The target is an ATP-binding protein, shown here as a sequence that may be only one of its domains. The binder is a nanobody, and both chains are numbered sequentially.

Target sequence: MSEKLVIRKEATLEELDSILDAVEDFGEREDWPPAVLFKAKLAIEEMGINVAKHGRVDKAPHIEITVTSDPDALTIGIEDDGRPFDPLHDAPPPDLTSPIEDRPIGGLGIHFVREMMDEMTYRHEDGKNCLALTLNRVE

Starting nanobody, the first parent sequence: EVQLVESGGGLVQTGGSLRLSCTASGSLSDFYSMGWYRQVPGTQYELVAGILKDGLTAYEDSVKGRFTISRDNAKNTLYLQMNSLKPEDTGMYYCAGFQRSGLTNSWGQGTQVTVSS

Computed backbone of the complex, before any changes:
Amino acid sequence: MSEKLVIRKEATLEELDSILDAVEDFGEREDWPPAVLFKAKLAIEEMGINVAKHGRVDKAPHIEITVTSDPDALTIGIEDDGRPFDPLHDAPPPDLTSPIEDRPIGGLGIHFVREMMDEMTYRHEDGKNCLALTLNRVE
Amino acid sequence: EVQLVESGGGLVQTGGSLRLSCTASGSLSDFYSMGWYRQVPGTQYELVAGILKDGLTAYEDSVKGRFTISRDNAKNTLYLQMNSLKPEDTGMYYCAGFQRSGLTNSWGQGTQVTVSS
Repeated sequence: MSEKLVIRKEATLEELDSILDAVEDFGEREDWPPAVLFKAKLAIEEMGINVAKHGRVDKAPHIEITVTSDPDALTIGIEDDGRPFDPLHDAPPPDLTSPIEDRPIGGLGIHFVREMMDEMTYRHEDGKNCLALTLNRVE
Repeated sequence: EVQLVESGGGLVQTGGSLRLSCTASGSLSDFYSMGWYRQVPGTQYELVAGILKDGLTAYEDSVKGRFTISRDNAKNTLYLQMNSLKPEDTGMYYCAGFQRSGLTNSWGQGTQVTVSS
């Protein structure tokens, strides 16, 4: 049986906290293992911060988080109406030689999210960035 | 800006234990997430263990049951207790976290862990 959570907010730090609280409550109701909840919250935090930073100069973009919970997998959809940004191709690769303080904000976090997810895809459609993250819960 | 300094690395024999410390120059409450990462030179960083502000933890499969992440907010210190060490655990270990207040990633300069046969 599939359960779904949909949250629509402005991409601000304050609203990101409310999104993360809702995801935690949802994961607890869905009896997610702690590692699954950890990965979901970190992914939403890192991607939500990237949306806020890559948004418009004059206002925060809107963000929609969709979490679909199946017994076998978790799918997280993240959509925003900010400037186009493909985290799979537009984020700089990790730089092993530069001082850590010189590394781009959020770019290194995206690479860690990619390492935690079983699948991560991006498309830009109808003026929106659409990111899909999959986390398998079995096998 | 919060600085992170790792310590506790060293040379240890297979089966031994080490405790890594990561001391912050400010409050750990400024971080939503913190973690220990390791690297074999020339490769990507691997998350070894992570902890969120609310205490939720996760571990890389190869270290589950052997490593424990914890923190002491009063000492502004993040720990990694490493037991039953294997040669495969050899690498440079970094403490890292993301601060929302400055929208910055904080990383230490690393501490070397070497596990001999």

Every structure and every effect described below is computed by a model; nothing here has been measured at the bench.

## Round 1: D54L/N105G

Two substitutions come together. In the parent sequence, the binder's Asp54 in CDR2 forms a salt bridge with the target's Lys41, though it also sits near Glu24, a like charge. Asn105 in CDR3 makes slight contact with the target's Ile105, Gly106, Leu108 and Gly109.

Predicted affinity falls sharply, and the parent sequence stays. The model no longer settles on a reliable pose, so there are no new contacts to read. Losing the charge pairing with Lys41 may contribute, but the two substitutions cannot be separated.

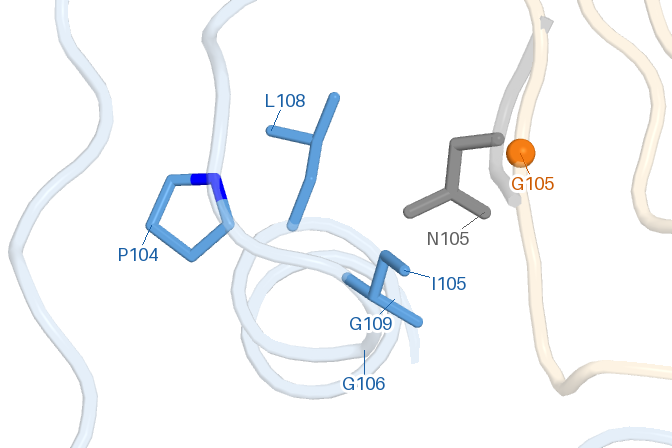
Close-up of N105G laid onto the earlier design's pose, with the old side chain gray, the new residue orange and the target's Pro104, Ile105, Gly106, Leu108 and Gly109 blue. Here and below, any dashes link polar atoms that lie close in one sampled model; the text follows the consensus of the predictions, so the two can differ.

## Round 2: L52Y/R100Y

The binder's Leu52, in CDR2, lies against the target's Phe38 and Lys41. Arg100, in CDR3, rests on Leu13 and forms salt bridges with Asp17 and Glu45.

This pair is predicted to bind much more weakly, so the parent sequence is unchanged. Again the model gives no dependable pose. Tyrosine has no positive charge to offer Asp17 and Glu45, which may explain part of the drop; the share due to position 52 is unknown.

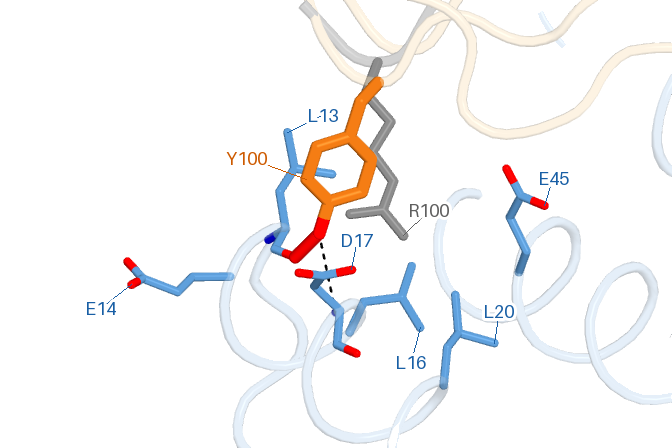
Close-up of R100Y with the target's Leu13, Glu14, Leu16, Asp17, Leu20 and Glu45.

## Round 3: T57V

The binder's Thr57, in CDR2, has light contact with the target's Pro34, Ala35 and Phe38.

Computed binding is about the same, and the parent sequence is kept. Val57 retains only a light touch on Pro34, while elsewhere the binder's Leu47 comes to rest on Phe38 and Phe98 on Leu42. Threonine and valine are similar in size, which probably helps explain the small effect.

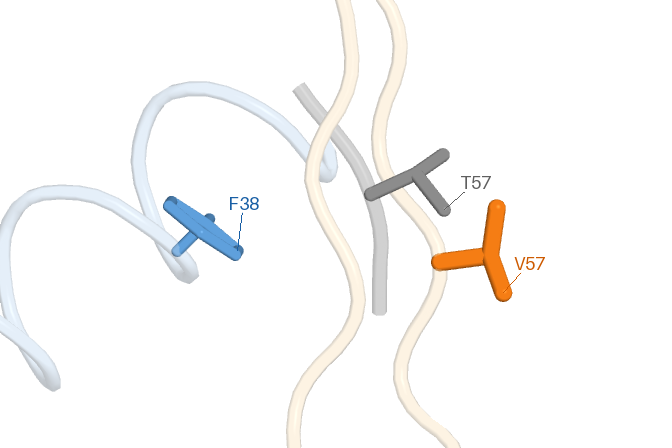
Close-up of T57V with the target's Phe38.

## Round 4: A58L

The binder's Ala58, in CDR2, sits against the target's Ala35 and Phe38.

Predicted binding is stronger, and A58L enters the parent sequence. Leu58 keeps both contacts and also reaches Lys39. A likely reason is that the larger nonpolar side chain covers more of this surface.

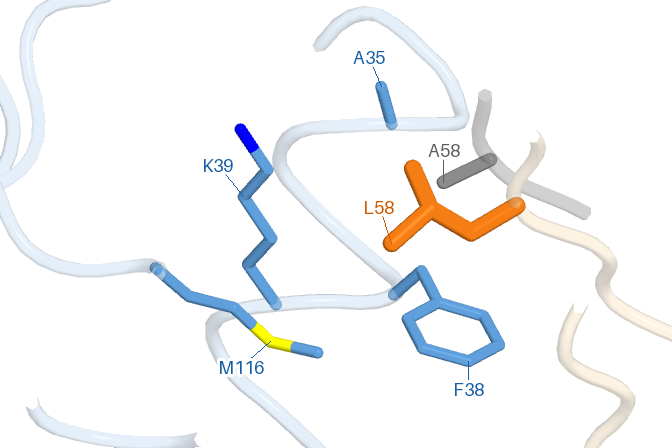
Close-up of A58L with the target's Ala35, Phe38, Lys39 and Met116.

## Round 5: L56Y

The binder's Leu56, also in CDR2, packs among the target's Pro34, Leu37 and Phe38.

Computed binding goes down by a wide margin; the parent sequence stands. The whole pose shifts. Tyr56 now meets Phe38, Phe112 and Met116, and the binder's Tyr32 gains hydrogen bonds to Glu45 and Glu46. In exchange, Tyr32 leaves Leu20, Tyr37 leaves Phe112 and Leu52 leaves Phe38. The bulkier tyrosine may not fit where leucine did, and the new hydrogen bonds do not make up for it in the prediction.

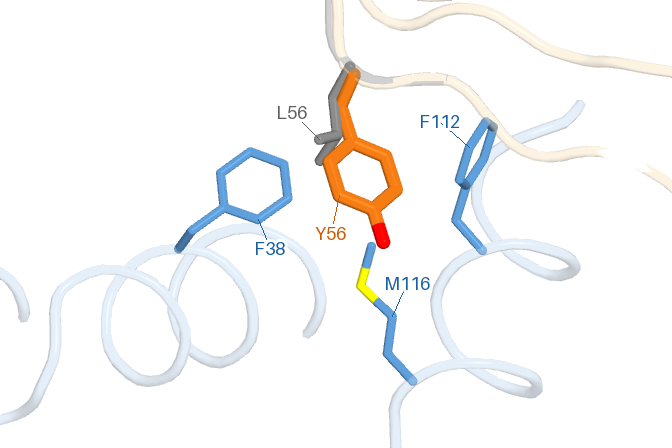
Close-up of L56Y, the old binder laid onto the new pose, with the target's Phe38, Phe112 and Met116.

## Round 6: R100S

Here Arg100 is changed alone. In the current parent sequence it lies against the target's Leu13, Leu16 and Glu45, with salt bridges to Asp17 and Glu45.

The variant is predicted to bind far more weakly, and it is not carried forward. Ser100 keeps only faint contact with Leu13 and Glu45, and the binder's Leu56 also loses Pro34. Serine is short and uncharged, so the loss of both salt bridges is the likely main cost.

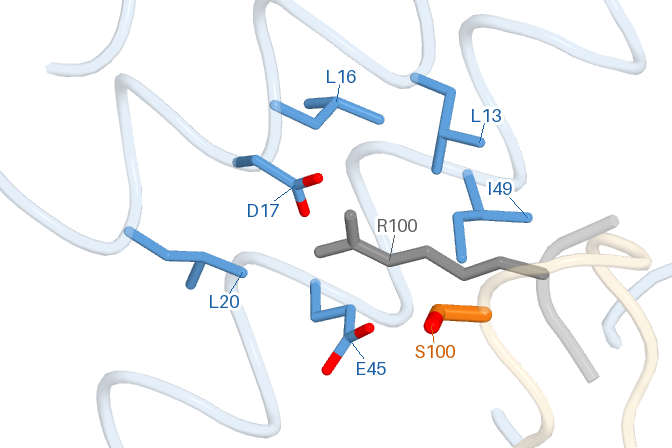
Close-up of R100S with the target's Leu13, Leu16, Asp17, Leu20, Glu45 and Ile49.

## Round 7: S33L

The binder's Ser33, in CDR1, makes slight contact with the target's Leu42.

Predicted affinity rises, and S33L joins the parent sequence. Leu33 now packs firmly against Leu42. Its neighbor Tyr32 moves off Leu20 to meet Leu42 and Ile49, with a hydrogen bond to Glu46, while Leu103 gives up Lys53. Replacing a small polar side chain with a nonpolar one plausibly suits the greasy Leu42.

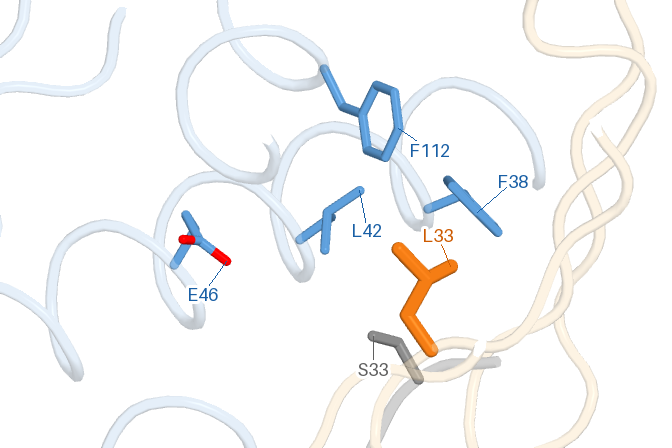
Close-up of S33L with the target's Phe38, Leu42, Glu46 and Phe112.

## Round 8: L33F/F98L

The binder's Leu33 rests on the target's Leu42. Phe98, in CDR3, covers Leu108 and Phe112.

The pair is predicted to bind more tightly, and both substitutions are carried forward. Phe33 spans Phe38, Leu42, Phe112 and Met116. Leu98 holds Phe112 and trades Leu108 for Gly109. The binder's Ala96 and Trp107 now also lie against Phe112, though Tyr45 loses a backbone hydrogen bond with Leu96. The wider reach of Phe33 is a plausible source of the gain, but this round cannot divide the credit.

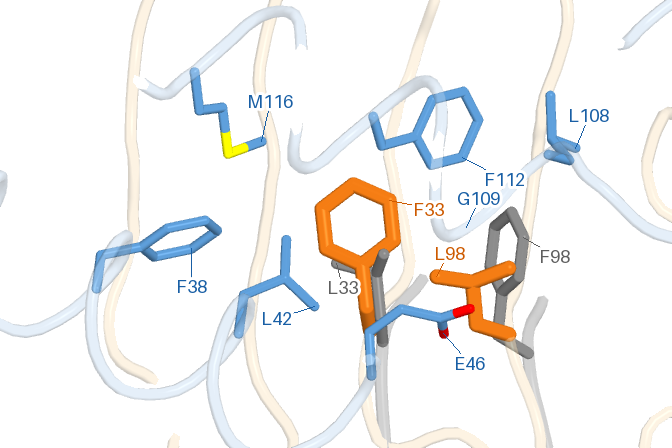
Close-up of L33F and F98L with the target's Phe38, Leu42, Glu46, Leu108, Gly109, Phe112 and Met116.

## Round 9: L58M/A96Y

The binder's Leu58 touches the target's Ala35, Phe38, Lys39 and Met116; Ala96, in CDR3, touches Phe112.

Computed binding drops steeply, so the parent sequence remains. Met58 loses only Met116, and Tyr96 still packs on Phe112. Tyr32, however, returns to Leu20, giving up Leu42, Ile49 and its hydrogen bond to Glu46. These contacts do not fully explain so large a fall, nor show which substitution causes it.

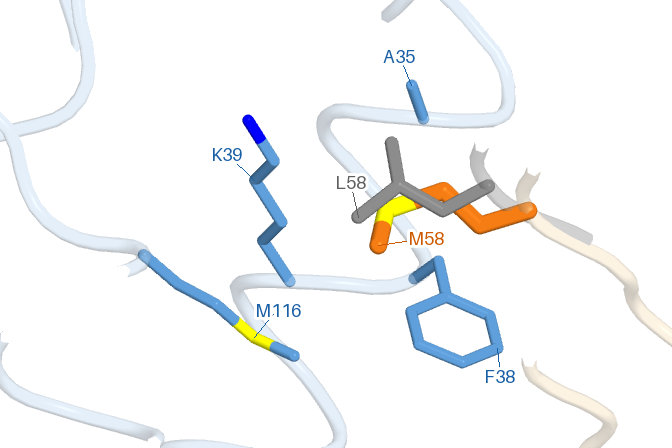
Close-up of L58M with the target's Ala35, Phe38, Lys39 and Met116.

## Round 10: L58E/S101D

Leu58 has the same four neighbors as before. The binder's Ser101, in CDR3, uses its backbone to hydrogen-bond to the target's Lys53.

Predicted binding is weaker, and neither substitution is kept. Glu58 still meets Ala35, Phe38 and Lys39 but not Met116, and Asp101 has no lasting contact with the target. Leu52 gains Leu42. A charged side chain against Ala35 and Phe38 is a likely penalty, although S101D may share the blame.

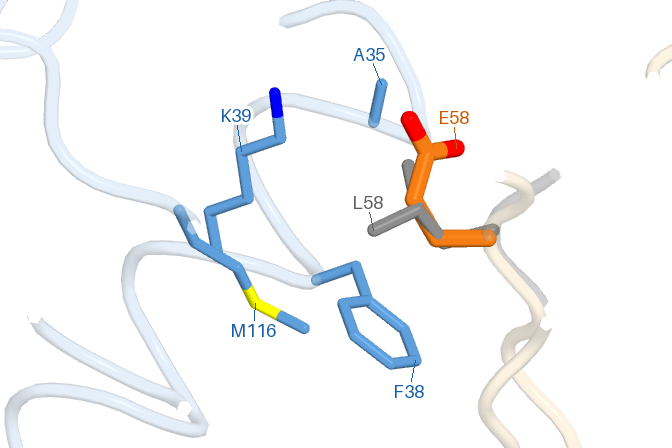
Close-up of L58E with the target's Ala35, Phe38, Lys39 and Met116.

## Round 11: S101N

Ser101 is now changed alone, its backbone hydrogen bond to the target's Lys53 being the contact at stake.

Predicted affinity hardly moves, and the parent sequence is retained. Asn101 makes only light contact with Lys53, without the hydrogen bond. That bond may therefore contribute little to the prediction.

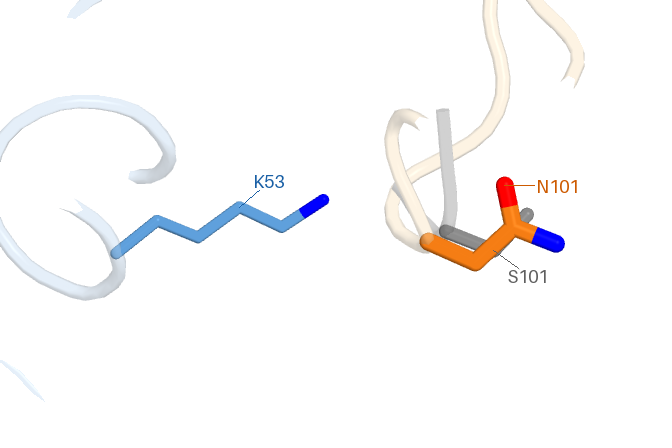
Close-up of S101N with the target's Lys53.

## Round 12: F33I

The binder's Phe33 lies across the target's Phe38, Leu42, Phe112 and Met116.

The variant is predicted to bind more weakly, leaving the parent sequence as it was. Ile33 keeps Phe38 and Leu42 but loses Phe112 and Met116. Ala96 and Trp107 also come away from Phe112, and Leu98 from Gly109. Isoleucine is nonpolar too, so the likely shortfall is size or the aromatic ring.

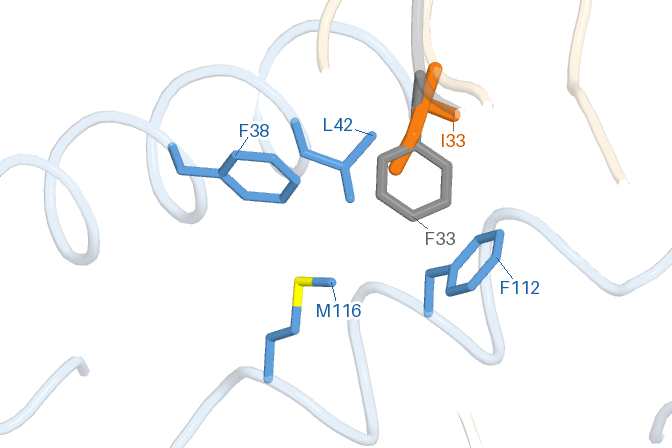
Close-up of F33I with the target's Phe38, Leu42, Phe112 and Met116.

## Round 13: F33L/L52S

Phe33 has the contacts just described, and the binder's Leu52 sits on the target's Phe38.

Computed binding goes down heavily; the parent sequence holds. The pose shifts: Leu33 keeps Leu42 and Phe112, while Ser52 has weak contact with those same two residues. Tyr37 swaps Phe112 for Leu96 and Leu108, Asp54 moves from Glu24 toward Phe38, and Leu56 loses Leu37. Both substitutions remove nonpolar bulk, a plausible cause, but their effects stay entangled.

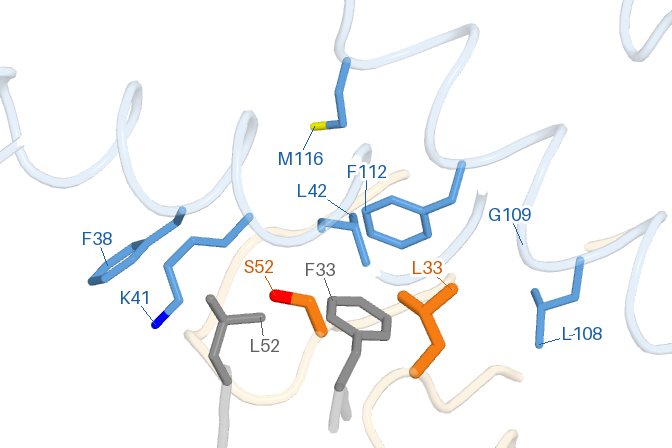
Close-up of F33L and L52S with the target's Phe38, Lys41, Leu42, Leu108, Gly109, Phe112 and Met116.

## Round 14: F33L/L98Y

Phe33 is paired this time with Leu98, which rests on the target's Gly109 and Phe112.

Predicted affinity falls a long way, and the pair is set aside. The pose shifts once more. Leu33 keeps Phe38, Leu42 and Phe112, but Tyr98 now lies against Glu45, and Tyr32 loses Leu42, Ile49 and its hydrogen bond to Glu46. Tyrosine's size may disturb this part of the interface, though F33L could also contribute.

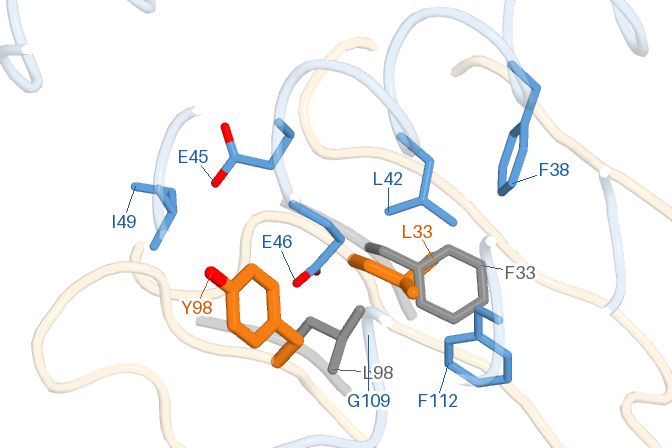
Close-up of F33L and L98Y with the target's Phe38, Leu42, Glu45, Glu46, Ile49, Gly109 and Phe112.

## Round 15: S101E

Ser101 again starts with its backbone hydrogen bond to the target's Lys53.

Predicted binding is essentially level, and the parent sequence does not change. Glu101 grazes Leu13 and Lys53, and Ala96 loses Phe112. Any attraction between glutamate and the positive Lys53 brings no visible gain.

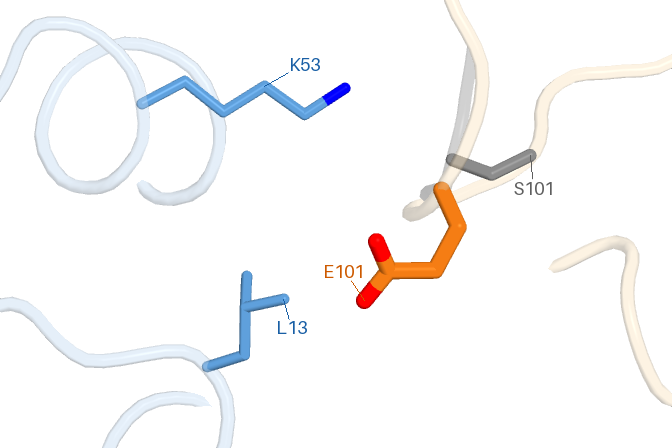
Close-up of S101E with the target's Leu13 and Lys53.

## Round 16: L98N

Leu98, against the target's Gly109 and Phe112, is now changed alone.

The result is predicted to bind more weakly, so leucine stays in the parent sequence. Asn98 forms hydrogen bonds to Glu45 and Glu46, and Arg100 packs against Glu45. Yet the contacts with Gly109 and Phe112 are gone, and Tyr32 returns to Leu20, losing Leu42, Ile49 and Glu46. The polar side chain probably cannot replace leucine's nonpolar contact with Phe112.

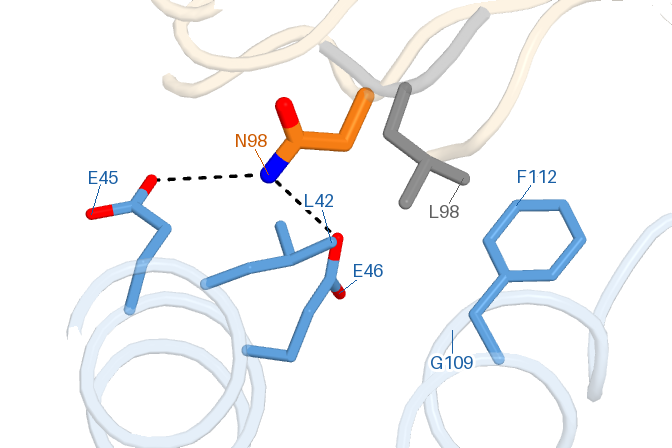
Close-up of L98N with the target's Leu42, Glu45, Glu46, Gly109 and Phe112.

## Round 17: Y32F

The binder's Tyr32, in CDR1, packs against the target's Leu42, Glu45 and Ile49 and hydrogen-bonds to Glu46.

Computed binding is nearly unchanged, and the parent sequence keeps its tyrosine. Phe32 holds all three packing contacts and loses only the hydrogen bond. The ring's contacts thus seem to matter more here than the hydroxyl.

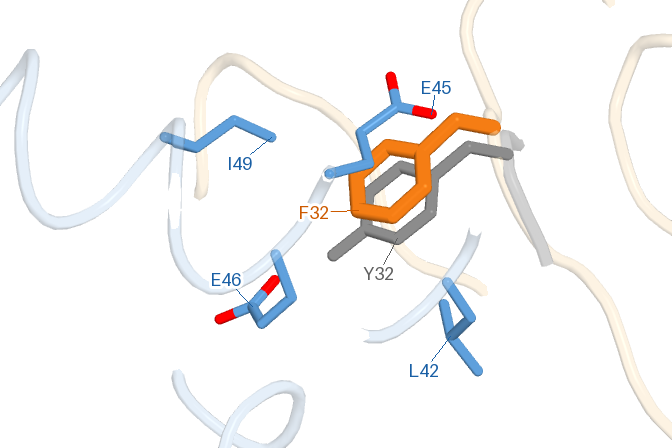
Close-up of Y32F with the target's Leu42, Glu45, Glu46 and Ile49.

## Round 18: F33T

Phe33, still spanning the target's Phe38, Leu42, Phe112 and Met116, gives way to a small polar residue.

Predicted binding is much weaker, and the substitution is rejected. Thr33 retains only Leu42. Tyr32 moves back to Leu20, losing Leu42, Ile49 and Glu46. Threonine is probably too small and too polar for this nonpolar patch.

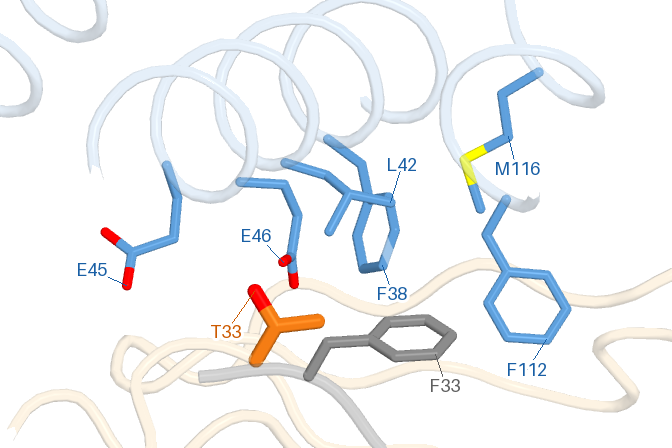
Close-up of F33T with the target's Phe38, Leu42, Glu45, Glu46, Phe112 and Met116.

## What this target wants from a binder

The overall best is the parent sequence that emerged from round 8. It differs from the start by S33F, A58L and F98L, and is predicted to bind far more tightly.

Final nanobody: EVQLVESGGGLVQTGGSLRLSCTASGSLSDFYFMGWYRQVPGTQYELVAGILKDGLTLYEDSVKGRFTISRDNAKNTLYLQMNSLKPEDTGMYYCAGLQRSGLTNSWGQGTQVTVSS

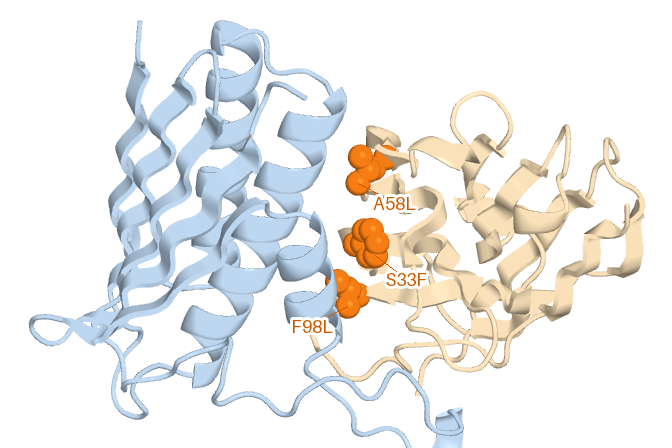
The whole final complex, with the target pale blue, the binder pale orange and the side chains that differ from the start shown as orange spheres.

The predictions favor a nonpolar core flanked by well-placed charge. At position 33, a large aromatic side chain suits the target's Phe38, Leu42, Phe112 and Met116: isoleucine does worse and threonine much worse. Leucine improves on serine there, but its comparison with phenylalanine always involves a second substitution.

Position 58 favors leucine over alanine beside Ala35 and Phe38. Methionine and glutamate appear there only in losing pairs, so the case against each is suggestive. Position 56 favors leucine over tyrosine. Position 98 favors leucine over asparagine near Phe112; tyrosine is doubtful, having been tried only alongside F33L.

Position 100 calls for a positive charge facing Asp17 and Glu45, and losing arginine is costly in the predictions. Asp54 may likewise matter through Lys41, but it was never tested alone.

Some positions are forgiving. Position 32 accepts phenylalanine or tyrosine, position 57 threonine or valine, and position 101 serine, asparagine or glutamate.

The main things to avoid are small or polar side chains at the nonpolar core, extra bulk at position 56, and loss of the positive charge at position 100. New hydrogen bonds are poor compensation when they come at the expense of nonpolar packing, as L56Y and L98N suggest.